A proline in a loop of the target, an mRNA interferase from Actinomycetota, lies against three side chains of the starting nanobody. The rest of the site includes neighbouring loop residues and several strands.

Target: MRRGEIWTVDLNPVRGSEADKRERPAVIVSGDGRNKASERTGRGVLTVVPLTSDVTRVLDFQVLVAATPRNGLAVDSKARAEQIRAVDVGRLGRRLGTLTPQEAAALDEALLVHLALV

Starting nanobody: QVQLVESGGALVQPGGSLRLSCAASGFTSNDAVMSWYRQAPGKEREWVAAIVLRSGITSYEDSVKGRFTISRDDARNTVYLQMNSLKPEDTAVYYCARVDSYGDVLSEYWGQGTQVTVSS

The two are predicted to dock like this:
Amino acid sequence: MRRGEIWTVDLNPVRGSEADKRERPAVIVSGDGRNKASERTGRGVLTVVPLTSDVTRVLDFQVLVAATPRNGLAVDSKARAEQIRAVDVGRLGRRLGTLTPQEAAALDEALLVHLALV
Amino acid sequence: QVQLVESGGALVQPGGSLRLSCAASGFTSNDAVMSWYRQAPGKEREWVAAIVLRSGITSYEDSVKGRFTISRDDARNTVYLQMNSLKPEDTAVYYCARVDSYGDVLSEYWGQGTQVTVSS
Repeated sequence: MRRGEIWTVDLNPVRGSEADKRERPAVIVSGDGRNKASERTGRGVLTVVPLTSDVTRVLDFQVLVAATPRNGLAVDSKARAEQIRAVDVGRLGRRLGTLTPQEAAALDEALLVHLALV
Repeated sequence: QVQLVESGGALVQPGGSLRLSCAASGFTSNDAVMSWYRQAPGKEREWVAAIVLRSGITSYEDSVKGRFTISRDDARNTVYLQMNSLKPEDTAVYYCARVDSYGDVLSEYWGQGTQVTVSS
């Protein structure tokens, strides 16, 4: 698990319903020291940015990510930096791919914009 | 109900060619990535090639670039791997995989594999 990888993540079931389980694509944005520790122990929290195929409007704190075999997306998606969230490592399913350096840099900028750090 | 079935694996001499097929049934959209993987004896399964069905964009592992071509026939719901200039190191079981996106929900499917053997 590394920063910039796209994984399937169970983001929807909050609690109490198997019918609400939905694996969705998300980008790992936590630092690799934390990512490796959580992966090694099977315990802990990672930070992810969800992706959605609803690309009708891409805001300043969002990033359009074209579907490519490298990133493993089936459809053009947008990364929603405003939906950044912590997830338990047990919610990660499978690695779909990785962002290019250019896509990762765009997401970094979107995160800075969202968090008012620029 | 949904299935991926590989075919076309065979024994060939070095320098030969094969075309693998992956027939998909029970799928109703092109919101998917289809991939070829291979696993040689004693090795981990490795990615070979992929195609984004909606766009037709392809990508290849470095060792097969220029020799292998992934393509599709949407009318037959089939993806192909044309393998040219085959080498002994291409010997493996070849697997077809598909990741569907449906309302942002992802599903992963695998075929059973087809054996490719390159030997003189």

Each chain is numbered sequentially, with no antibody numbering scheme. The proline, P69, meets V52, I57 and S59 of the binder's CDR2, while D31 and V33 of CDR1 rest on target V75 and A74, respectively. CDR3 reaches target R22, E23, P25, T52, S53 and R94.

All structures and outcomes here are predicted by a model, and none has been measured in the laboratory. Each trial makes one substitution in the reference, meaning the best binder design so far.

In trial 1, E108->F in CDR3 is far superior by the score and becomes the reference. The glutamate lies against target R94 and forms a salt bridge with it. Phenylalanine gives up that bridge but packs against T8, E23 and L96 as well as R94, suggesting that covering this strand surface is worth more than pairing charges.

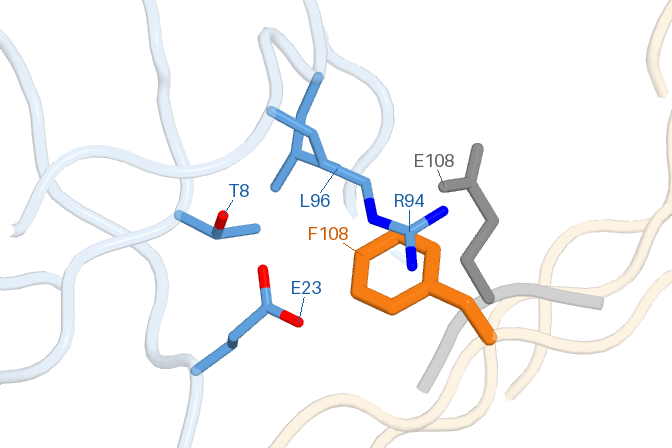
E108->F beside target T8, E23, R94 and L96, with the old side chain gray, the new one orange and target residues blue. Each close-up shows one of several predicted models, with close polar atoms joined by dashes; the text goes by what most predictions agree on, which may be fewer bonds.

Trial 2 makes A32->V in CDR1, and computed binding goes down. Either side chain only grazes target A74, so the added bulk brings no new packing. The backbone of binder G103 gains a hydrogen bond to target S53, but the contacts do not explain the decline. A32 stays.

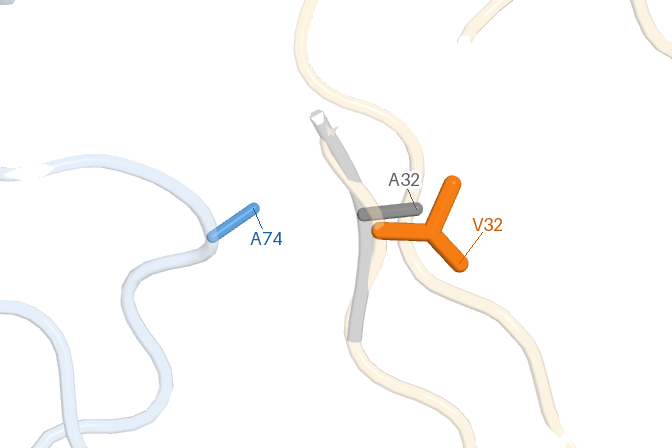
A32->V with target A74.

With D104->K in CDR3, trial 3 is far less likely to bind, by the model. The aspartate rests on target T52 and hydrogen-bonds to T52 and S53, including the S53 backbone. The lysine variant cannot be placed reliably. Its long, positive side chain presumably cannot replace a compact hydrogen-bond acceptor, and D104 is retained.

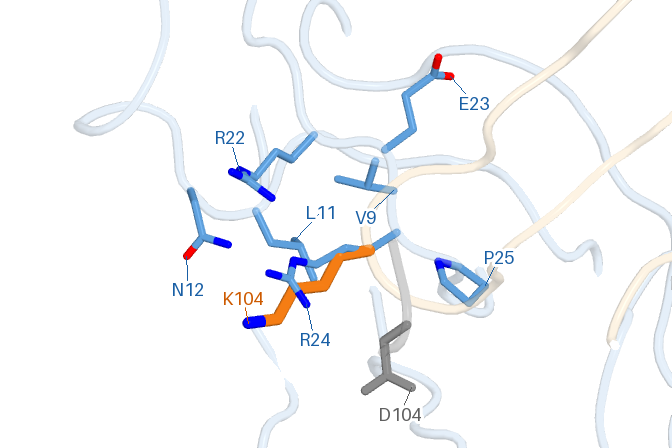
D104->K, laid onto the reference pose, with target V9, L11, N12, R22, E23, R24 and P25.

The CDR3 substitution L106->S, in trial 4, is expected to give a much weaker binder. Leucine sits against target P25 and L96 while its backbone hydrogen-bonds to that of E23. With serine, the model finds no dependable arrangement. Serine could make the same backbone bond, so the likely loss is the nonpolar packing that supports it. Leucine remains.

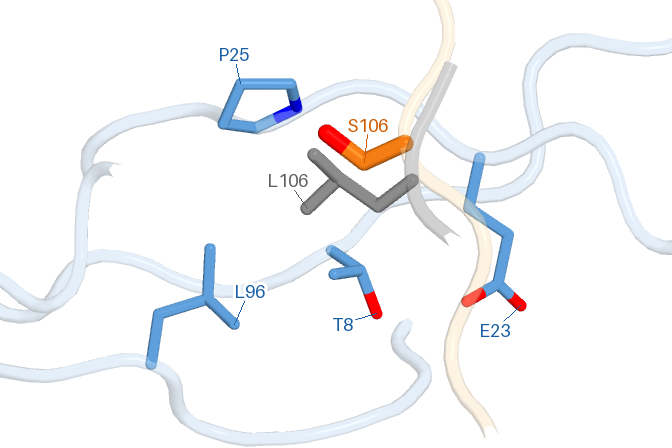
L106->S among target T8, E23, P25 and L96.

Trial 5 introduces G103->D in CDR3, and computed binding goes up. Glycine scarcely reaches target R24, whereas the aspartate's backbone hydrogen-bonds to it. Since the bond uses the main chain, the benefit may come from restricting a flexible loop to a useful shape. D103 joins F108 in the reference.

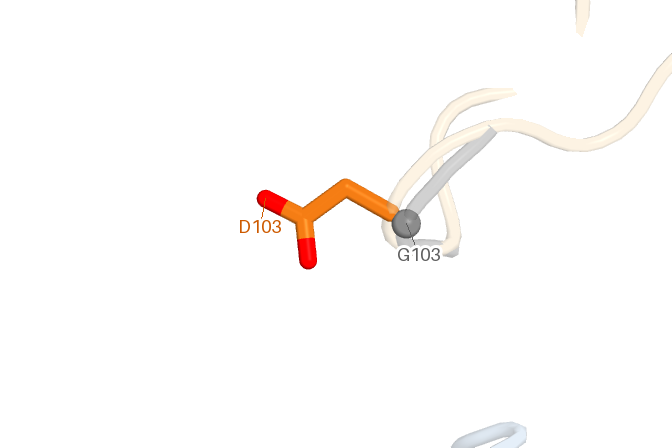
G103->D, with no target residue close enough to be drawn.

F108->Y, in trial 6, is far inferior by the score. In the reference, phenylalanine covers target T8, R94 and L96; with tyrosine, the binding geometry is uncertain. The only addition is a hydroxyl, which may crowd the patch or be buried without a hydrogen-bond partner. F108 is kept.

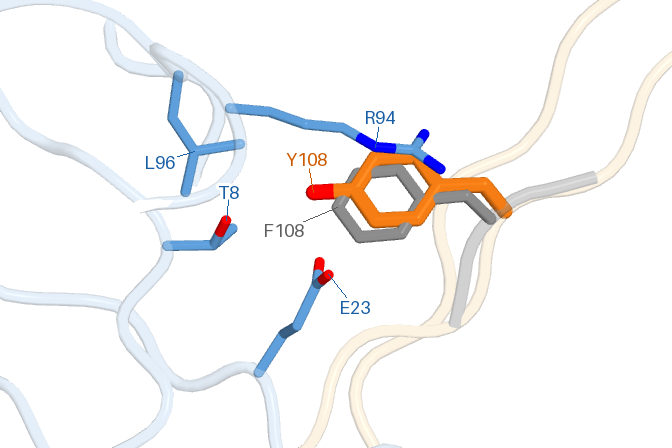
F108->Y with target T8, E23, R94 and L96.

Trial 7 tests L106->K, which makes the nanobody much less likely to bind, by the model. No trustworthy pose replaces leucine's contacts with target P25, L96 and the E23 backbone. Lysine offers more length than serine but ends in a charge, so together the two suggest a need for nonpolar bulk. The reference is unchanged.

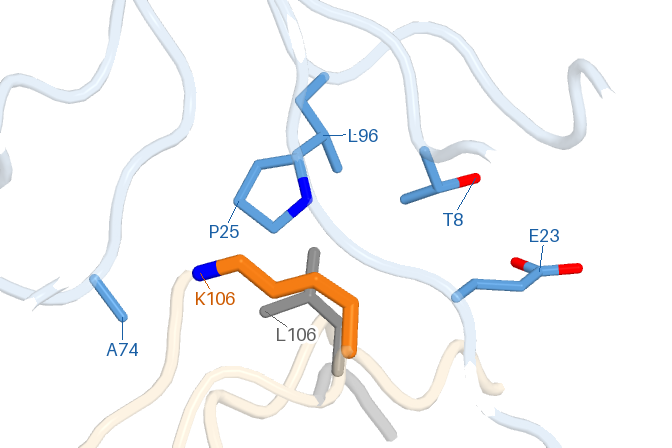
L106->K with target T8, E23, P25, A74 and L96.

In trial 8, A50->F in CDR2 sends computed binding sharply down. The alanine's methyl group lies against target P69 in the reference, and the variant has no well-defined placement. An aromatic ring probably needs more room than this close approach allows, and A50 stays.

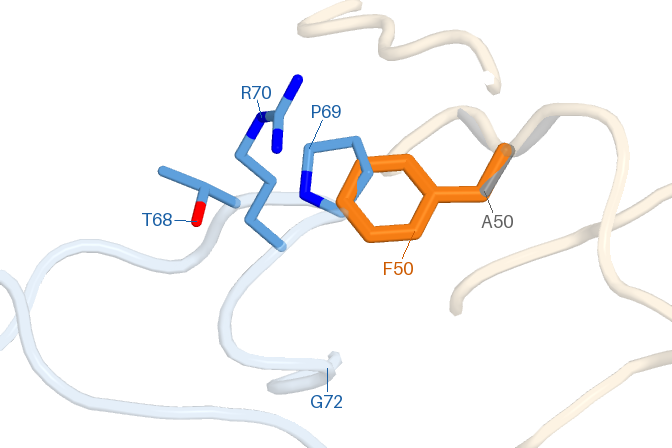
A50->F, laid onto the reference pose, with target T68, P69, R70 and G72.

The D104->Q variant of trial 9 is expected to be a far weaker binder and is set aside. Glutamine keeps the packing and hydrogen bond with target T52 but loses the bonds to S53. Binder D103 also loses its backbone bond to target R24, and a new one from the backbone of binder Y60 to target R70 does not compensate. Taken with lysine, this suggests that aspartate's short reach, its charge or both matter here.

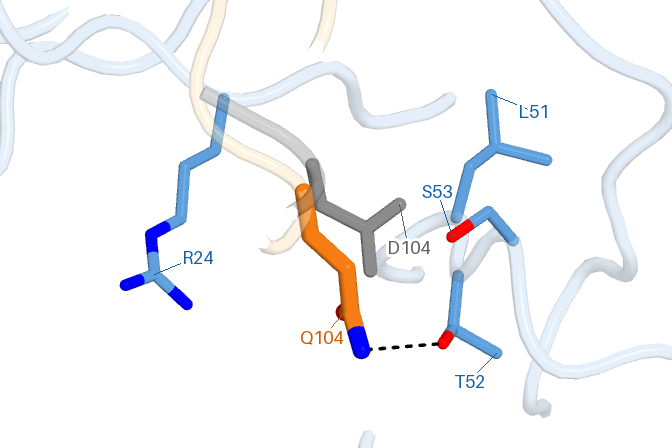
D104->Q with target R24, L51, T52 and S53.

Trial 10, A50->L, is also far inferior by the score. Alanine's contact with target P69 again gives way to a complex that cannot be modelled with confidence. Leucine and phenylalanine are both hydrophobic, so their size is the likelier problem. Alanine is retained.

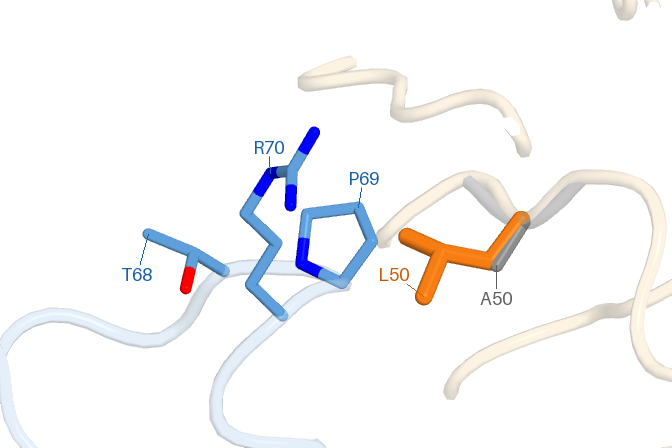
A50->L, laid onto the reference pose, with target T68, P69 and R70.

V33->L in CDR1 makes the design in trial 11 more likely to bind, by the model. Valine touches target A74, whereas leucine reaches P69 and G72 instead, and binder S101 gains a contact with target V75. The longer nonpolar side chain appears to fit this target loop better. L33 is carried forward with D103 and F108.

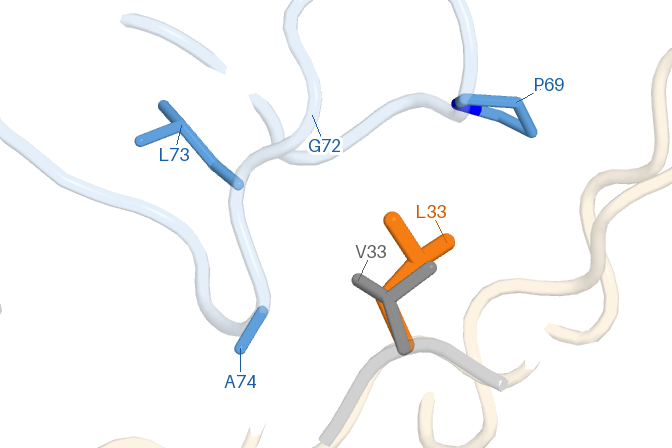
V33->L with target P69, G72, L73 and A74.

With F108->D in trial 12, computed binding falls steeply. Aspartate restores a salt bridge to target R94 but gives up the ring's packing on T8, R94 and L96. As with the starting glutamate, a charge pair seems a poor exchange for broad nonpolar contact, and the reference keeps F108.

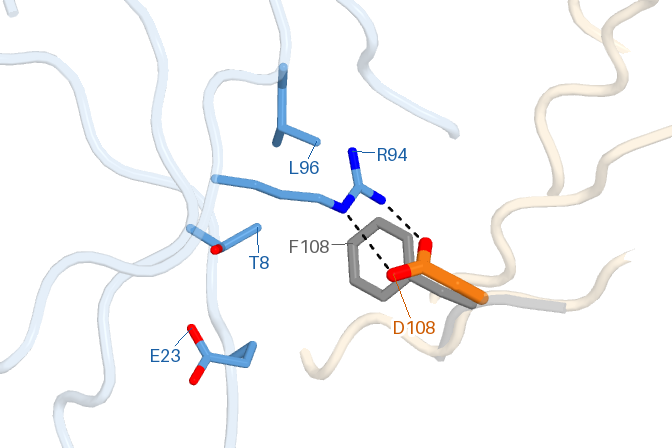
F108->D with target T8, E23, R94 and L96.

Trial 13 makes D103->E, and the variant is about level by the score. Both residues hydrogen-bond to target R24 through their backbone, which plausibly explains why an extra methylene matters little. D103 remains in place.

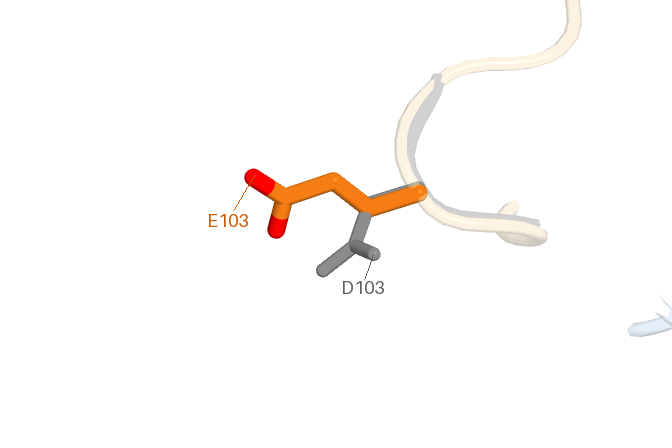
D103->E, with no target residue near enough to be shown.

In trial 14, V105->G in CDR3 is expected to produce a much weaker binder. Valine lies against target R22 and R24, while glycine only brushes R22 and E23. Arginine has a hydrocarbon stem that can support nonpolar packing, and removing valine probably sacrifices this while also loosening the loop. The substitution is dropped.

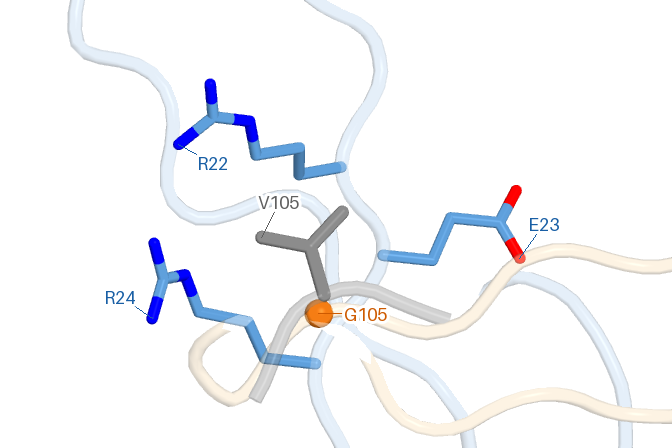
V105->G with target R22, E23 and R24.

D31->N in CDR1 leaves computed binding essentially unchanged in trial 15. Aspartate and asparagine have similar shapes and both rest on target V75, so the charge appears to contribute little. The reference retains D31.

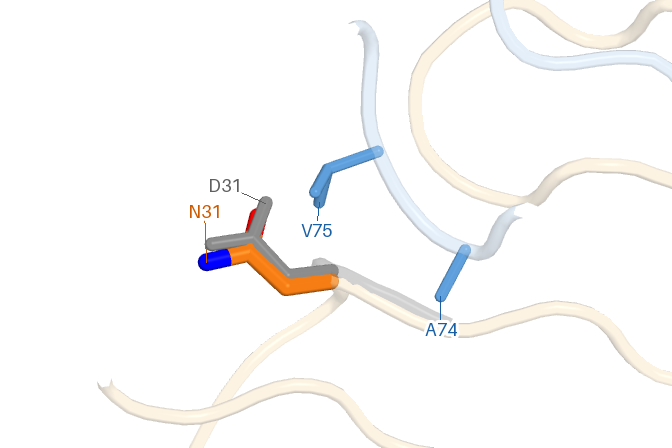
D31->N with target A74 and V75.

Trial 16 introduces V105->I, and the variant is about as likely to bind as the reference, by the model. Isoleucine preserves valine's contacts with target R22 and R24. A branched nonpolar side chain seems sufficient, with no clear return on the extra carbon, so V105 stays.

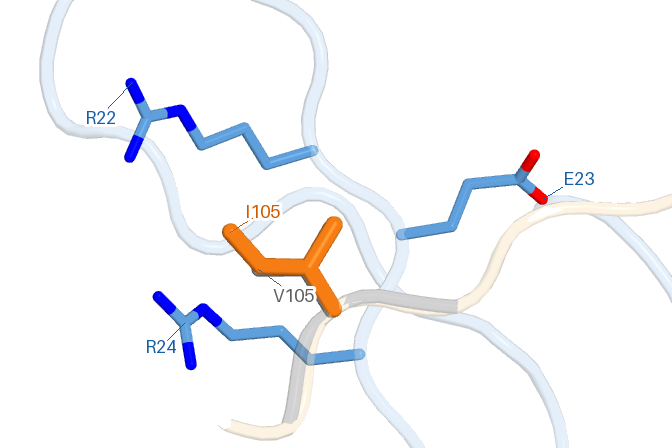
V105->I with target R22, E23 and R24.

The best design of the series is that of trial 11, combining V33->L, G103->D and E108->F. It is far superior to the starting nanobody by the score, and its interface is predicted with confidence.

Final nanobody: QVQLVESGGALVQPGGSLRLSCAASGFTSNDALMSWYRQAPGKEREWVAAIVLRSGITSYEDSVKGRFTISRDDARNTVYLQMNSLKPEDTAVYYCARVDSYDDVLSFYWGQGTQVTVSS

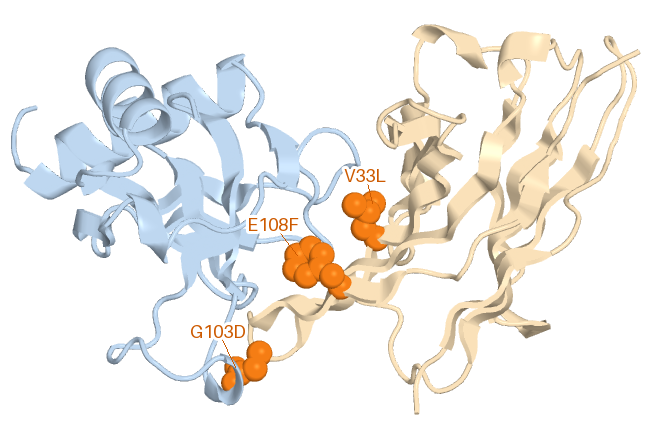
The whole final complex, with the target pale blue, the binder pale orange and the side chains from V33->L, G103->D and E108->F as orange spheres.

Against this target, the predictions favor a CDR3 that combines hydrogen bonds with nonpolar packing. Binder position 104 calls for aspartate against target T52 and S53, while either aspartate or glutamate at 103 supports a backbone bond to R24. Packing comes from valine or isoleucine at 105 against target R22 and R24, leucine at 106 against P25 and L96, and phenylalanine at 108 across T8, R94 and L96.

Around the target's P69 loop, the predictions favor leucine at binder position 33 and alanine at 32 and 50, and accept aspartate or asparagine at 31. Binder V52 and S59 also contact the proline, although no trial varies them. The changes to avoid, by the model, are added bulk at 32 or 50, lysine or glutamine at 104, glycine at 105, a polar or charged side chain at 106, and an acid or a ring hydroxyl at 108.